A protein surface that mixes strands and loops poses a problem of compatibility: hydrophobic side chains favor cover, while charges and exposed backbone need partners to replace the water they lose. Such a surface was presented to a 124-residue nanobody by an RHS repeat protein from Pseudomonadota, possibly a single domain of it. All structures and binding effects described here came from computation, and none was measured.

Target sequence: MDDKYSYDDYYLSYSGARLPLNMVNRLTAEDIHNRNTFFGVNRDEDGRIVLIHKRVYGAIELSHSYSYDAAGRLAGAEIIGADEDGRRLEFGSDGSIISDEEFEPDG

Starting nanobody: QVQLVESGGGLVQTGDSLRLSCAASGRTSSFLLIGWFRQAPGKERELVAAINLLADETYYADFAKGRFTISRDNAKNMLYLRMSSLKPEDTAVYYCAAHDNVNGEYDPSDFNYWGQGTQVTVSS

Computed backbone of the complex, before any changes:
């Protein structure tokens, strides 16, 4: 039975505080069989991160979805935490937050 | 409009514990990272601990691991730093700080909201 999600890359952690998260300590698919916690990452055709899931005992405890403008700069993010509250963010070209709205993820 | 106000500093002895508080007010919903810095006399300001509000994770400087705990009370809009096993080298002014820029990291120059600081002095 297929997992609903398939990831391009797997990581143990991230470093720093910037968005998109700087993923570090790359894992193989074999590595995740022995772990309860890992990050799954999907990328667009240009290699930019579009999705990050923090997986904990099979659950998604954090979800980041990213969008980019025509110049390839981060333009937006949708963040869903473990409590399933969502934030929809829009960013200016200098990286400042220009919009931050709460939403309820589709249930 | 955004204000960060620290409290809880003071004179303590080696081995003591102390809890610092930071009251945040104004439009705080745009913060991406909030945390504590410290500055000892003659030294540069350095990160102590931070909460990455979008990744829902905490970060600690090496000197703080195992001794300091950062926590947050969202309902009260408060940030805390519990410091235990204090040493004379922990003597510093402690600052609450935040930033709201996606390109920011943990360097002090990345933070654009700062409290006035609270002095912690640890005697032998």
């Amino acid at each position: 039975m297929d997992d609903k999600y398939s990831y391009d890359d797997y990581y143990l952690s991230y470093s720093g505080a910037r968005l998109p998260l700087n993923m570090v300590n790359r894992l193989t698919a074999e590595d995740i069989h022995n772990r309860n916690t890992f990050f799954g990452v999907n990328r667009d055709e240009d290699g930019r991160i579009v999705l990050i899931h923090k997986r904990v005992y099979g659950a998604i405890e954090l979800s980041h979805s990213y969008s980019y403008d025509a110049a390839g700069r981060l333009a937006g993010a949708e963040i869903i935490g473990a409590d399933e509250d969502g934030r929809r963010l829009e960013f200016g070209s200098d990286g400042s937050i220009i919009s931050d709205e709460e939403f309820e993820p589709d249930g | 409009q955004v204000q960060l106000v620290e409290s809880g500093g003071g004179l303590v002895q080696t081995g003591d514990s102390l809890r610092l508080s930071c009251a945040a007010s104004g439009r705080t919903s745009s913060f991406l990272l909030i945390g504590w810095f410290r500055q000892a006399p003659g030294k540069e300001r350095e990160l102590v601990a931070a909460i990455n509000l979008l990744a829902d994770e905490t970060y600690y400087a090496d000197f703080a691991k195992g001794r300091f705990t950062i926590s947050r009370d969202n309902a009260k809009n408060m940030l805390y730093l519990r410091m235990s096993s204090l040493k004379p080298e922990d003597t510093a002014v402690y600052y609450c700080a935040a930033h709201d820029n996606v390109n920011g990291e943990y360097d002090p120059s990345d933070f654009n909201y700062w409290g006035q600081g609270t002095q912690v002095t640890v005697s032998s």

Residues are numbered sequentially along each chain, without an antibody numbering scheme. Each mutant was made from, and compared with, the best design so far, called the parent. The first parent was the starting nanobody, which could not be placed on the target with confidence.

## Mutant 1: positions 102 and 105

Changing valine 102 to alanine and glutamate 105 to aspartate, both in the binder's CDR3 loop, was predicted to improve binding greatly. A defined complex emerged. Ala102 formed backbone-to-backbone hydrogen bonds with target Leu19 and Gly95 and nestled against both and against Phe91. Asp105 lay against target Gly16 and Arg18, forming a salt bridge with the arginine and a hydrogen bond to the Ala17 backbone.

Shorter side chains may have let the backbones approach, although neither change was tested alone. This mutant became the parent.

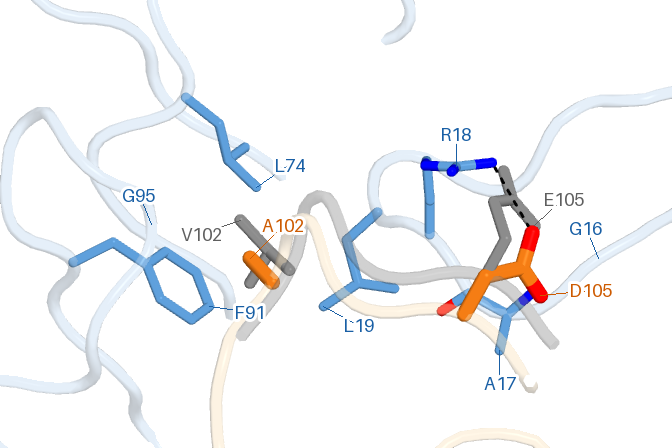
Valine 102 to alanine and glutamate 105 to aspartate near target Ala17, Arg18, Leu19, Phe91 and Gly95, with old side chains gray, new ones orange and target residues blue. Here and below, any dashes link polar atoms that lie close in one sampled model; the text follows the consensus of the predictions, so the two can differ.

## Mutant 2: positions 29 and 100

Serine 29 to arginine in CDR1, together with aspartate 100 to proline in CDR3, rendered the modelled binder far less potent than the parent. The Ser29 backbone had hydrogen-bonded to target Arg87, and binder Asp100 had grazed target Gly95, Ser96 and Ile97. The mutant had no reliable placement. Repulsion between arginines or a proline constraint on CDR3 could have been responsible, and both changes were dropped.

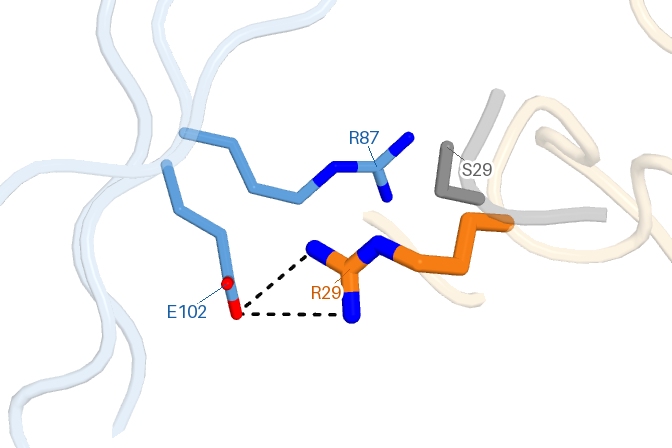
Serine 29 to arginine, with target Arg87 and Glu102.

## Mutant 3: position 29

Serine 29 to leucine, set against the parent, gave the predicted advantage to the mutant. The backbone hydrogen bond from this position to target Arg87 disappeared, and the leucine found no lasting partner on the target. The contacts therefore did not explain the gain, though an effect on the shape of CDR1 was possible. Leu29 was carried forward.

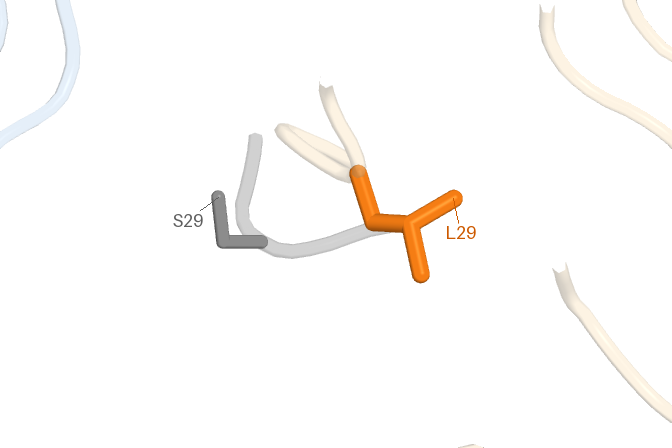
Serine 29 to leucine, with no target residue near enough to be drawn.

## Mutant 4: position 53

Given leucine 53 to glycine in CDR2, the mutant was expected to fall short of the parent in binding. Leu53 had only brushed target Arg87, and glycine made no persistent contact. Elsewhere, binder Phe31 lost its backbone hydrogen bond to Arg87, binder Leu54 its packing on Arg87, and binder Ala102 its packing on target Leu19, while binder Asp100 gained a backbone bond with target Ile97. The leucine may have supported neighboring loops that a flexible glycine could not, and it was retained.

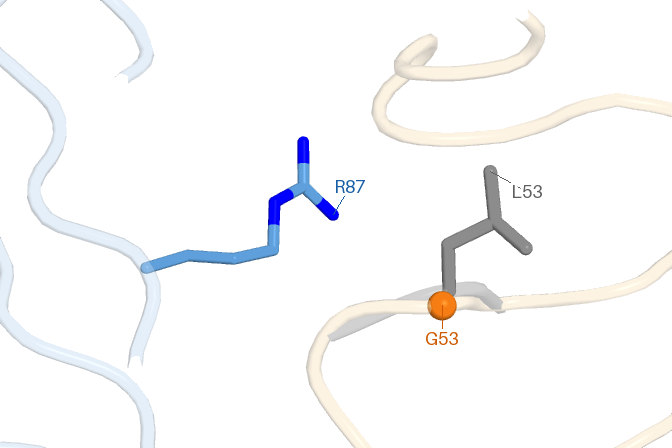
Leucine 53 to glycine, beside target Arg87.

## Mutant 5: positions 30 and 55

Serine 30 to methionine in CDR1, combined with alanine 55 to tyrosine in CDR2, weakened predicted binding. Met30 kept the serine's packing on target Ile97 and Asp100 and added Ser99, but gave up the hydrogen bond to that aspartate. Ala55 had rested on target Tyr14, whereas Tyr55 lay on Leu62 and His64.

Binder Phe31 and Leu54 lost backbone hydrogen bonds to target Arg87 and His64, respectively, and binder Glu57 no longer packed on Tyr14. New backbone bonds from binder Leu53 to Arg87 and binder Asp100 to Ile97 evidently did not compensate. The added bulk may have shifted the loops, but the cost could not be assigned to either change. Neither was kept.

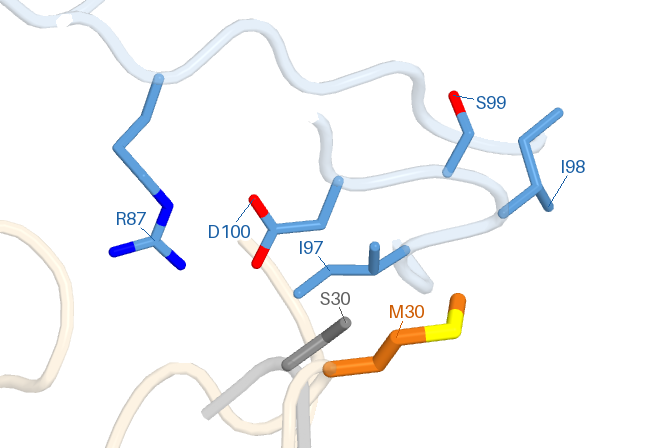
Serine 30 to methionine, with target Ile97, Ser99 and Asp100.

## Mutant 6: position 53

Leucine 53 to tryptophan left the binder less potent than the parent in the prediction. The indole packed on target Arg87, which leucine had scarcely reached, and binder Asp100 again gained its backbone bond with target Ile97. However, binder Phe31 lost its hydrogen bond to Arg87, and binder Leu54 came away from target Arg87 and Leu89. Since glycine had also disturbed these neighbors, an intermediate size seemed to suit the position. Leu53 stayed.

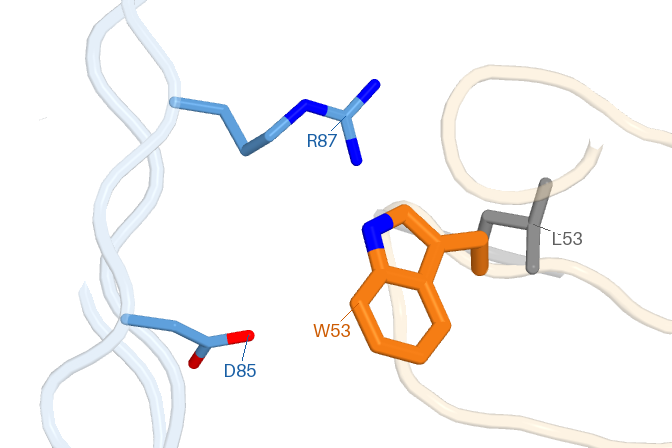
Leucine 53 to tryptophan, near target Asp85 and Arg87.

## Mutant 7: position 33

Leucine 33 to arginine in CDR1, compared with the parent, gave a large predicted advantage to the parent. Both residues packed on target Ala17, and arginine added a hydrogen bond to its backbone, so the contacts alone did not account for the loss. Stripping water from a charged group, in a place suited to leucine, may have cost more than one bond repaid. The change was discarded.

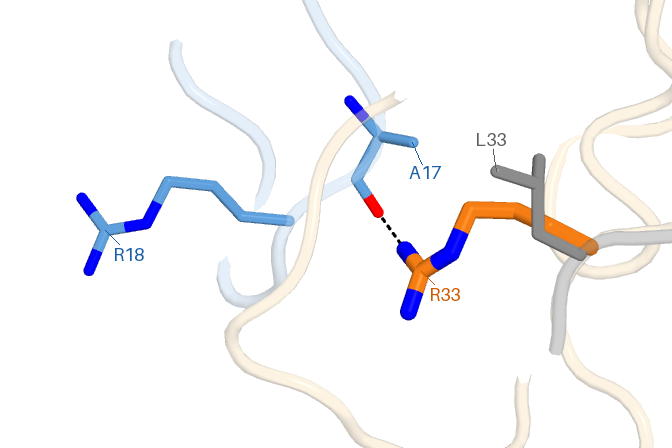
Leucine 33 to arginine, with target Ala17 and Arg18.

## Mutant 8: position 102

With alanine 102 changed to proline, the mutant was expected to bind far less well than the parent. Proline preserved the packing on target Leu19, Phe91 and Gly95 and the backbone bond with Leu19, but lost the bond with Gly95, as would suit a residue with no amide hydrogen to donate. The flanking binder residues, Asn101 and Asn103, both lost hydrogen bonds to the backbone of target Asp94, and Asn101 ceased to pack on Gly95. One missing donor thus appeared to loosen a whole network. Ala102 remained.

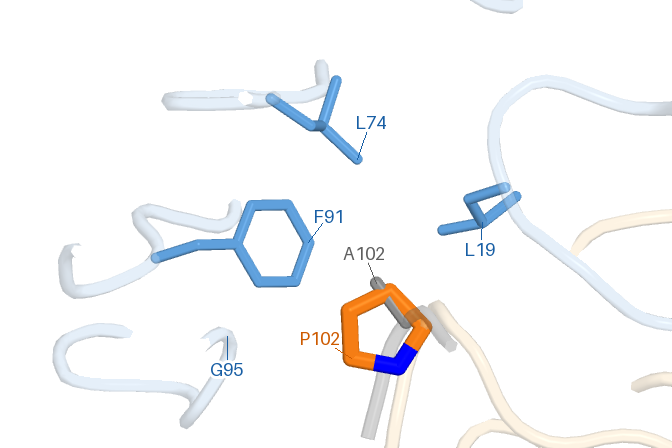
Alanine 102 to proline, among target Leu19, Leu74, Phe91 and Gly95.

## Mutant 9: position 52

Asparagine 52 to isoleucine in CDR2 had essentially no effect on predicted binding. Asn52 had made glancing contact with target Tyr14, Gly16 and Ala17. Isoleucine packed against Tyr14, while binder Ala102 lost its packing on target Leu19. Hydrophobic contact at this position brought no evident net benefit, and the parent stood.

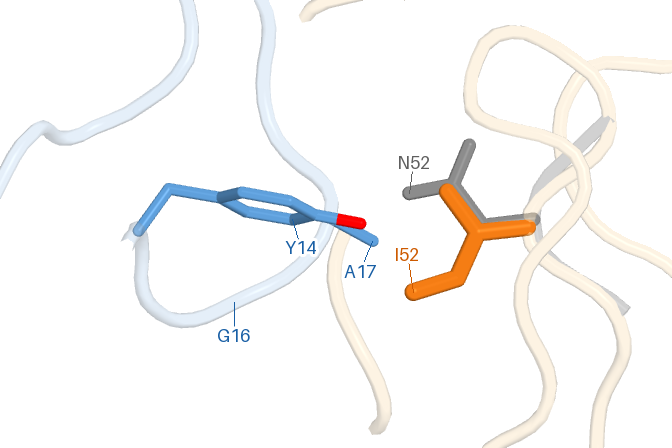
Asparagine 52 to isoleucine, near target Tyr14, Gly16 and Ala17.

## Mutant 10: position 105

Aspartate 105 to phenylalanine made the binder, by computation, far less potent than the parent. The aspartate had packed on target Gly16 and Arg18, paired with the Arg18 charge and hydrogen-bonded to the Ala17 backbone. A phenyl ring could supply neither polar interaction, and the complex could no longer be modelled with confidence. Asp105 was kept. Because the starting design, with glutamate here, had also lacked a defined complex, reach may have mattered along with charge, although that design also carried Val102.

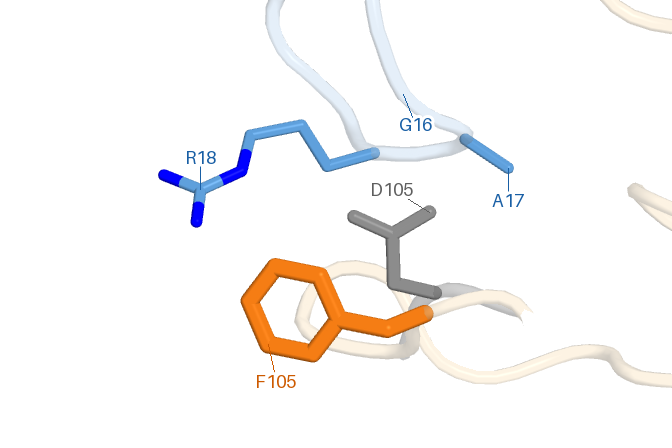
Aspartate 105 to phenylalanine, with target Gly16, Ala17 and Arg18.

## Mutant 11: position 30

Between serine 30 to aspartate and the parent, the predicted advantage lay with the parent. Ser30 had packed on target Ile97 and Asp100 and hydrogen-bonded to the latter. The new aspartate only skimmed target Arg87 and Asp100. A hydroxyl can donate a hydrogen bond to a carboxylate, whereas a second carboxylate would probably be repelled. Serine was retained, both of its replacements having lost this bond.

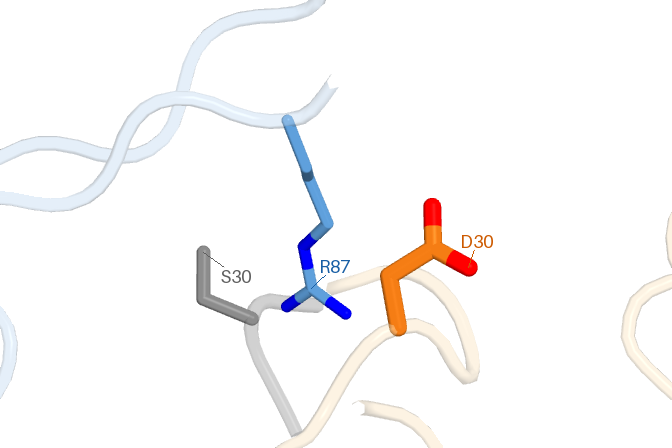
Serine 30 to aspartate near target Arg87, with the old binder laid onto the new pose.

## Mutant 12: position 101

Given asparagine 101 to aspartate in CDR3, binding was expected to fall far below that of the parent. Asn101 had hydrogen-bonded to the backbone of target Asp94 and packed on Gly95, whereas aspartate was only loosely in touch with Asp94, Gly95 and Ser96. Binder Ala102 also lost its packing on target Leu19, though binder Asp100 gained the backbone bond with target Ile97. The change preserved shape but probably removed a needed donor while placing negative charge beside an acidic residue. It was not adopted.

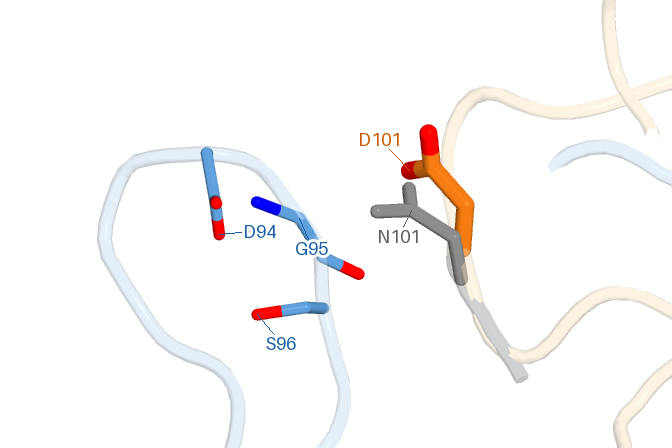
Asparagine 101 to aspartate, beside target Asp94, Gly95 and Ser96.

## Mutant 13: position 55

Alanine 55 to valine improved predicted binding. Where alanine had reached only target Tyr14, valine packed on Tyr14, Leu21 and Leu62. The gain came despite lost packing of binder Leu54 on target Arg87 and Leu89, and of binder Ala102 on target Leu19. A compact branched side chain seemed to fill this hydrophobic patch, whereas the larger tyrosine, tested alongside another change, had left Tyr14. This mutant became the parent.

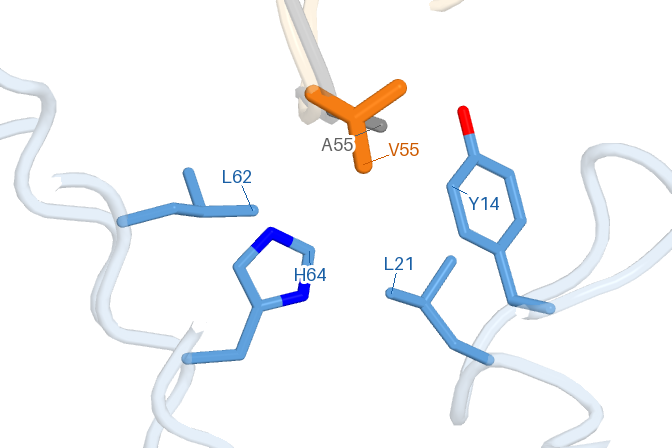
Alanine 55 to valine, among target Tyr14, Leu21, Leu62 and His64.

## Mutant 14: position 101

Asparagine 101 to aspartate, now in the Val55 parent, rendered the modelled binder less potent. As before, the hydrogen bond to the target Asp94 backbone and the packing on Gly95 gave way to marginal contact with Asp94, Gly95 and Ser96. Binder Ala102 gained packing on Gly95. The penalty was smaller this time, but its recurrence supported the need for a neutral donor, and Asn101 stayed.

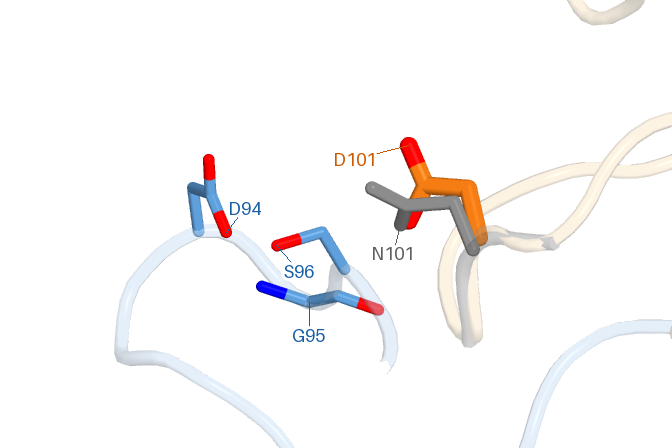
Asparagine 101 to aspartate in the Val55 parent, with target Asp94, Gly95 and Ser96.

## Mutant 15: positions 52 and 54

Asparagine 52 to lysine with leucine 54 to alanine, weighed against the parent, gave the predicted advantage to the mutant. Asn52 had just grazed target Gly16 and Ala17, while lysine packed on Tyr14 and Ala17 and hydrogen-bonded to Tyr14. Ala54 preserved the leucine's packing on target Leu19 and its backbone bond to His64, and binder Leu32 gained packing on Leu19.

Lysine offered a polar tip that isoleucine had lacked, and alanine may have allowed a closer fit, but their contributions could not be separated. Both were carried forward.

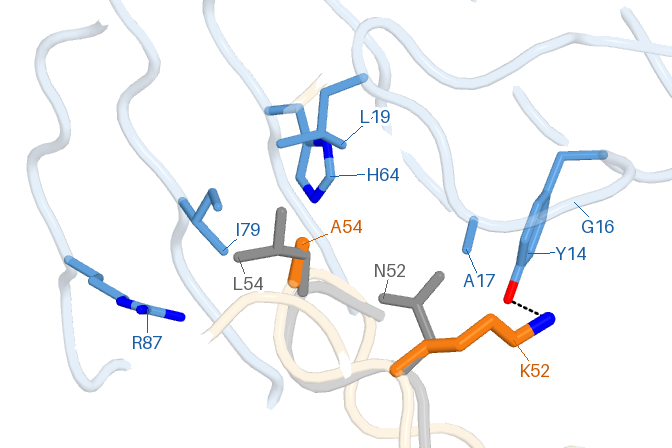
Leucine 54 to alanine and asparagine 52 to lysine, with target Tyr14, Ala17, Leu19 and His64.

## Mutant 16: position 106

With tyrosine 106 changed to phenylalanine in CDR3, the mutant was expected to bind about as well as the parent. Either ring packed on target Gly16 and Ala17, suggesting that the hydroxyl contributed little. The parent kept its tyrosine.

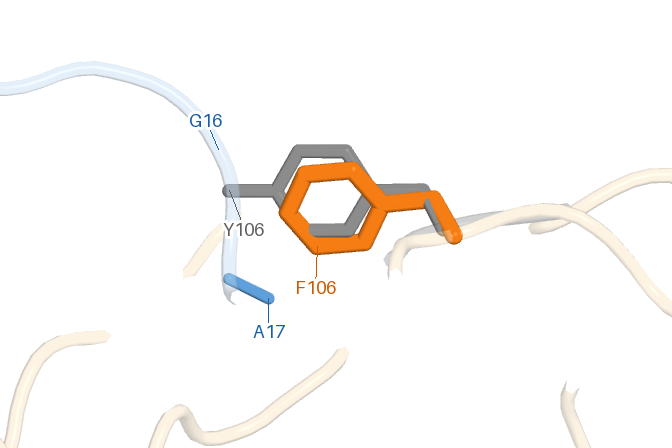
Tyrosine 106 to phenylalanine, against target Gly16 and Ala17.

## What the predictions favored

The best design was mutant 15, which carried Leu29, Lys52, Ala54, Val55, Ala102 and Asp105. Its interface was modelled with confidence, and its predicted binding far surpassed that of the starting nanobody.

Final nanobody: QVQLVESGGGLVQTGDSLRLSCAASGRTLSFLLIGWFRQAPGKERELVAAIKLAVDETYYADFAKGRFTISRDNAKNMLYLRMSSLKPEDTAVYYCAAHDNANGDYDPSDFNYWGQGTQVTVSS

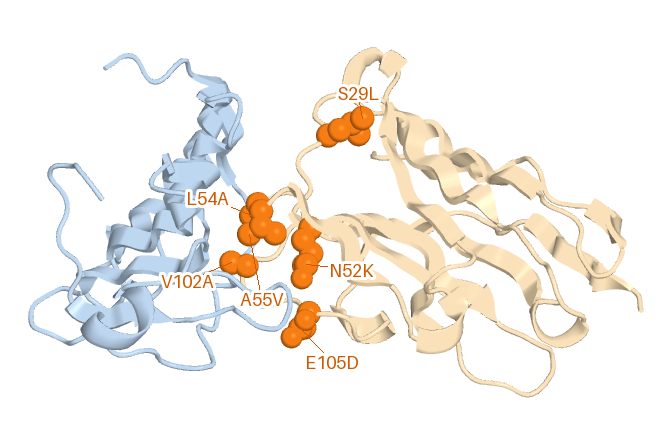
The whole final complex, with the target pale blue, the binder pale orange and the side chains that differ from the start as orange spheres.

The predictions favored a CDR3 matched closely to the target's loop backbone. This called for a neutral donor at binder position 101 facing target Asp94, a small residue with a free backbone amide at 102 between target Leu19 and Gly95, and a short carboxylate at 105 for target Ala17 and Arg18. Binder Asp100 and Asn103 added hydrogen bonds, and either ring served at 106.

In CDR2, the models favored valine at 55 on the patch of target Tyr14, Leu21 and Leu62, leucine at 53, and Lys52 paired with Ala54. Binder Glu57, never varied, hydrogen-bonded to Tyr14 and formed a salt bridge with target Lys54. In CDR1, they favored a small hydroxyl at 30 for target Asp100, leucine at 33 against target Ala17 and, for no visible reason, leucine at 29.

The predictions argued against acids at binder positions 30 and 101, arginine at 33, extremes of size at 53, proline at 102 and phenylalanine at 105. Added bulk or an extra hydrogen bond was no guarantee of better predicted binding, particularly when existing backbone bonds were lost.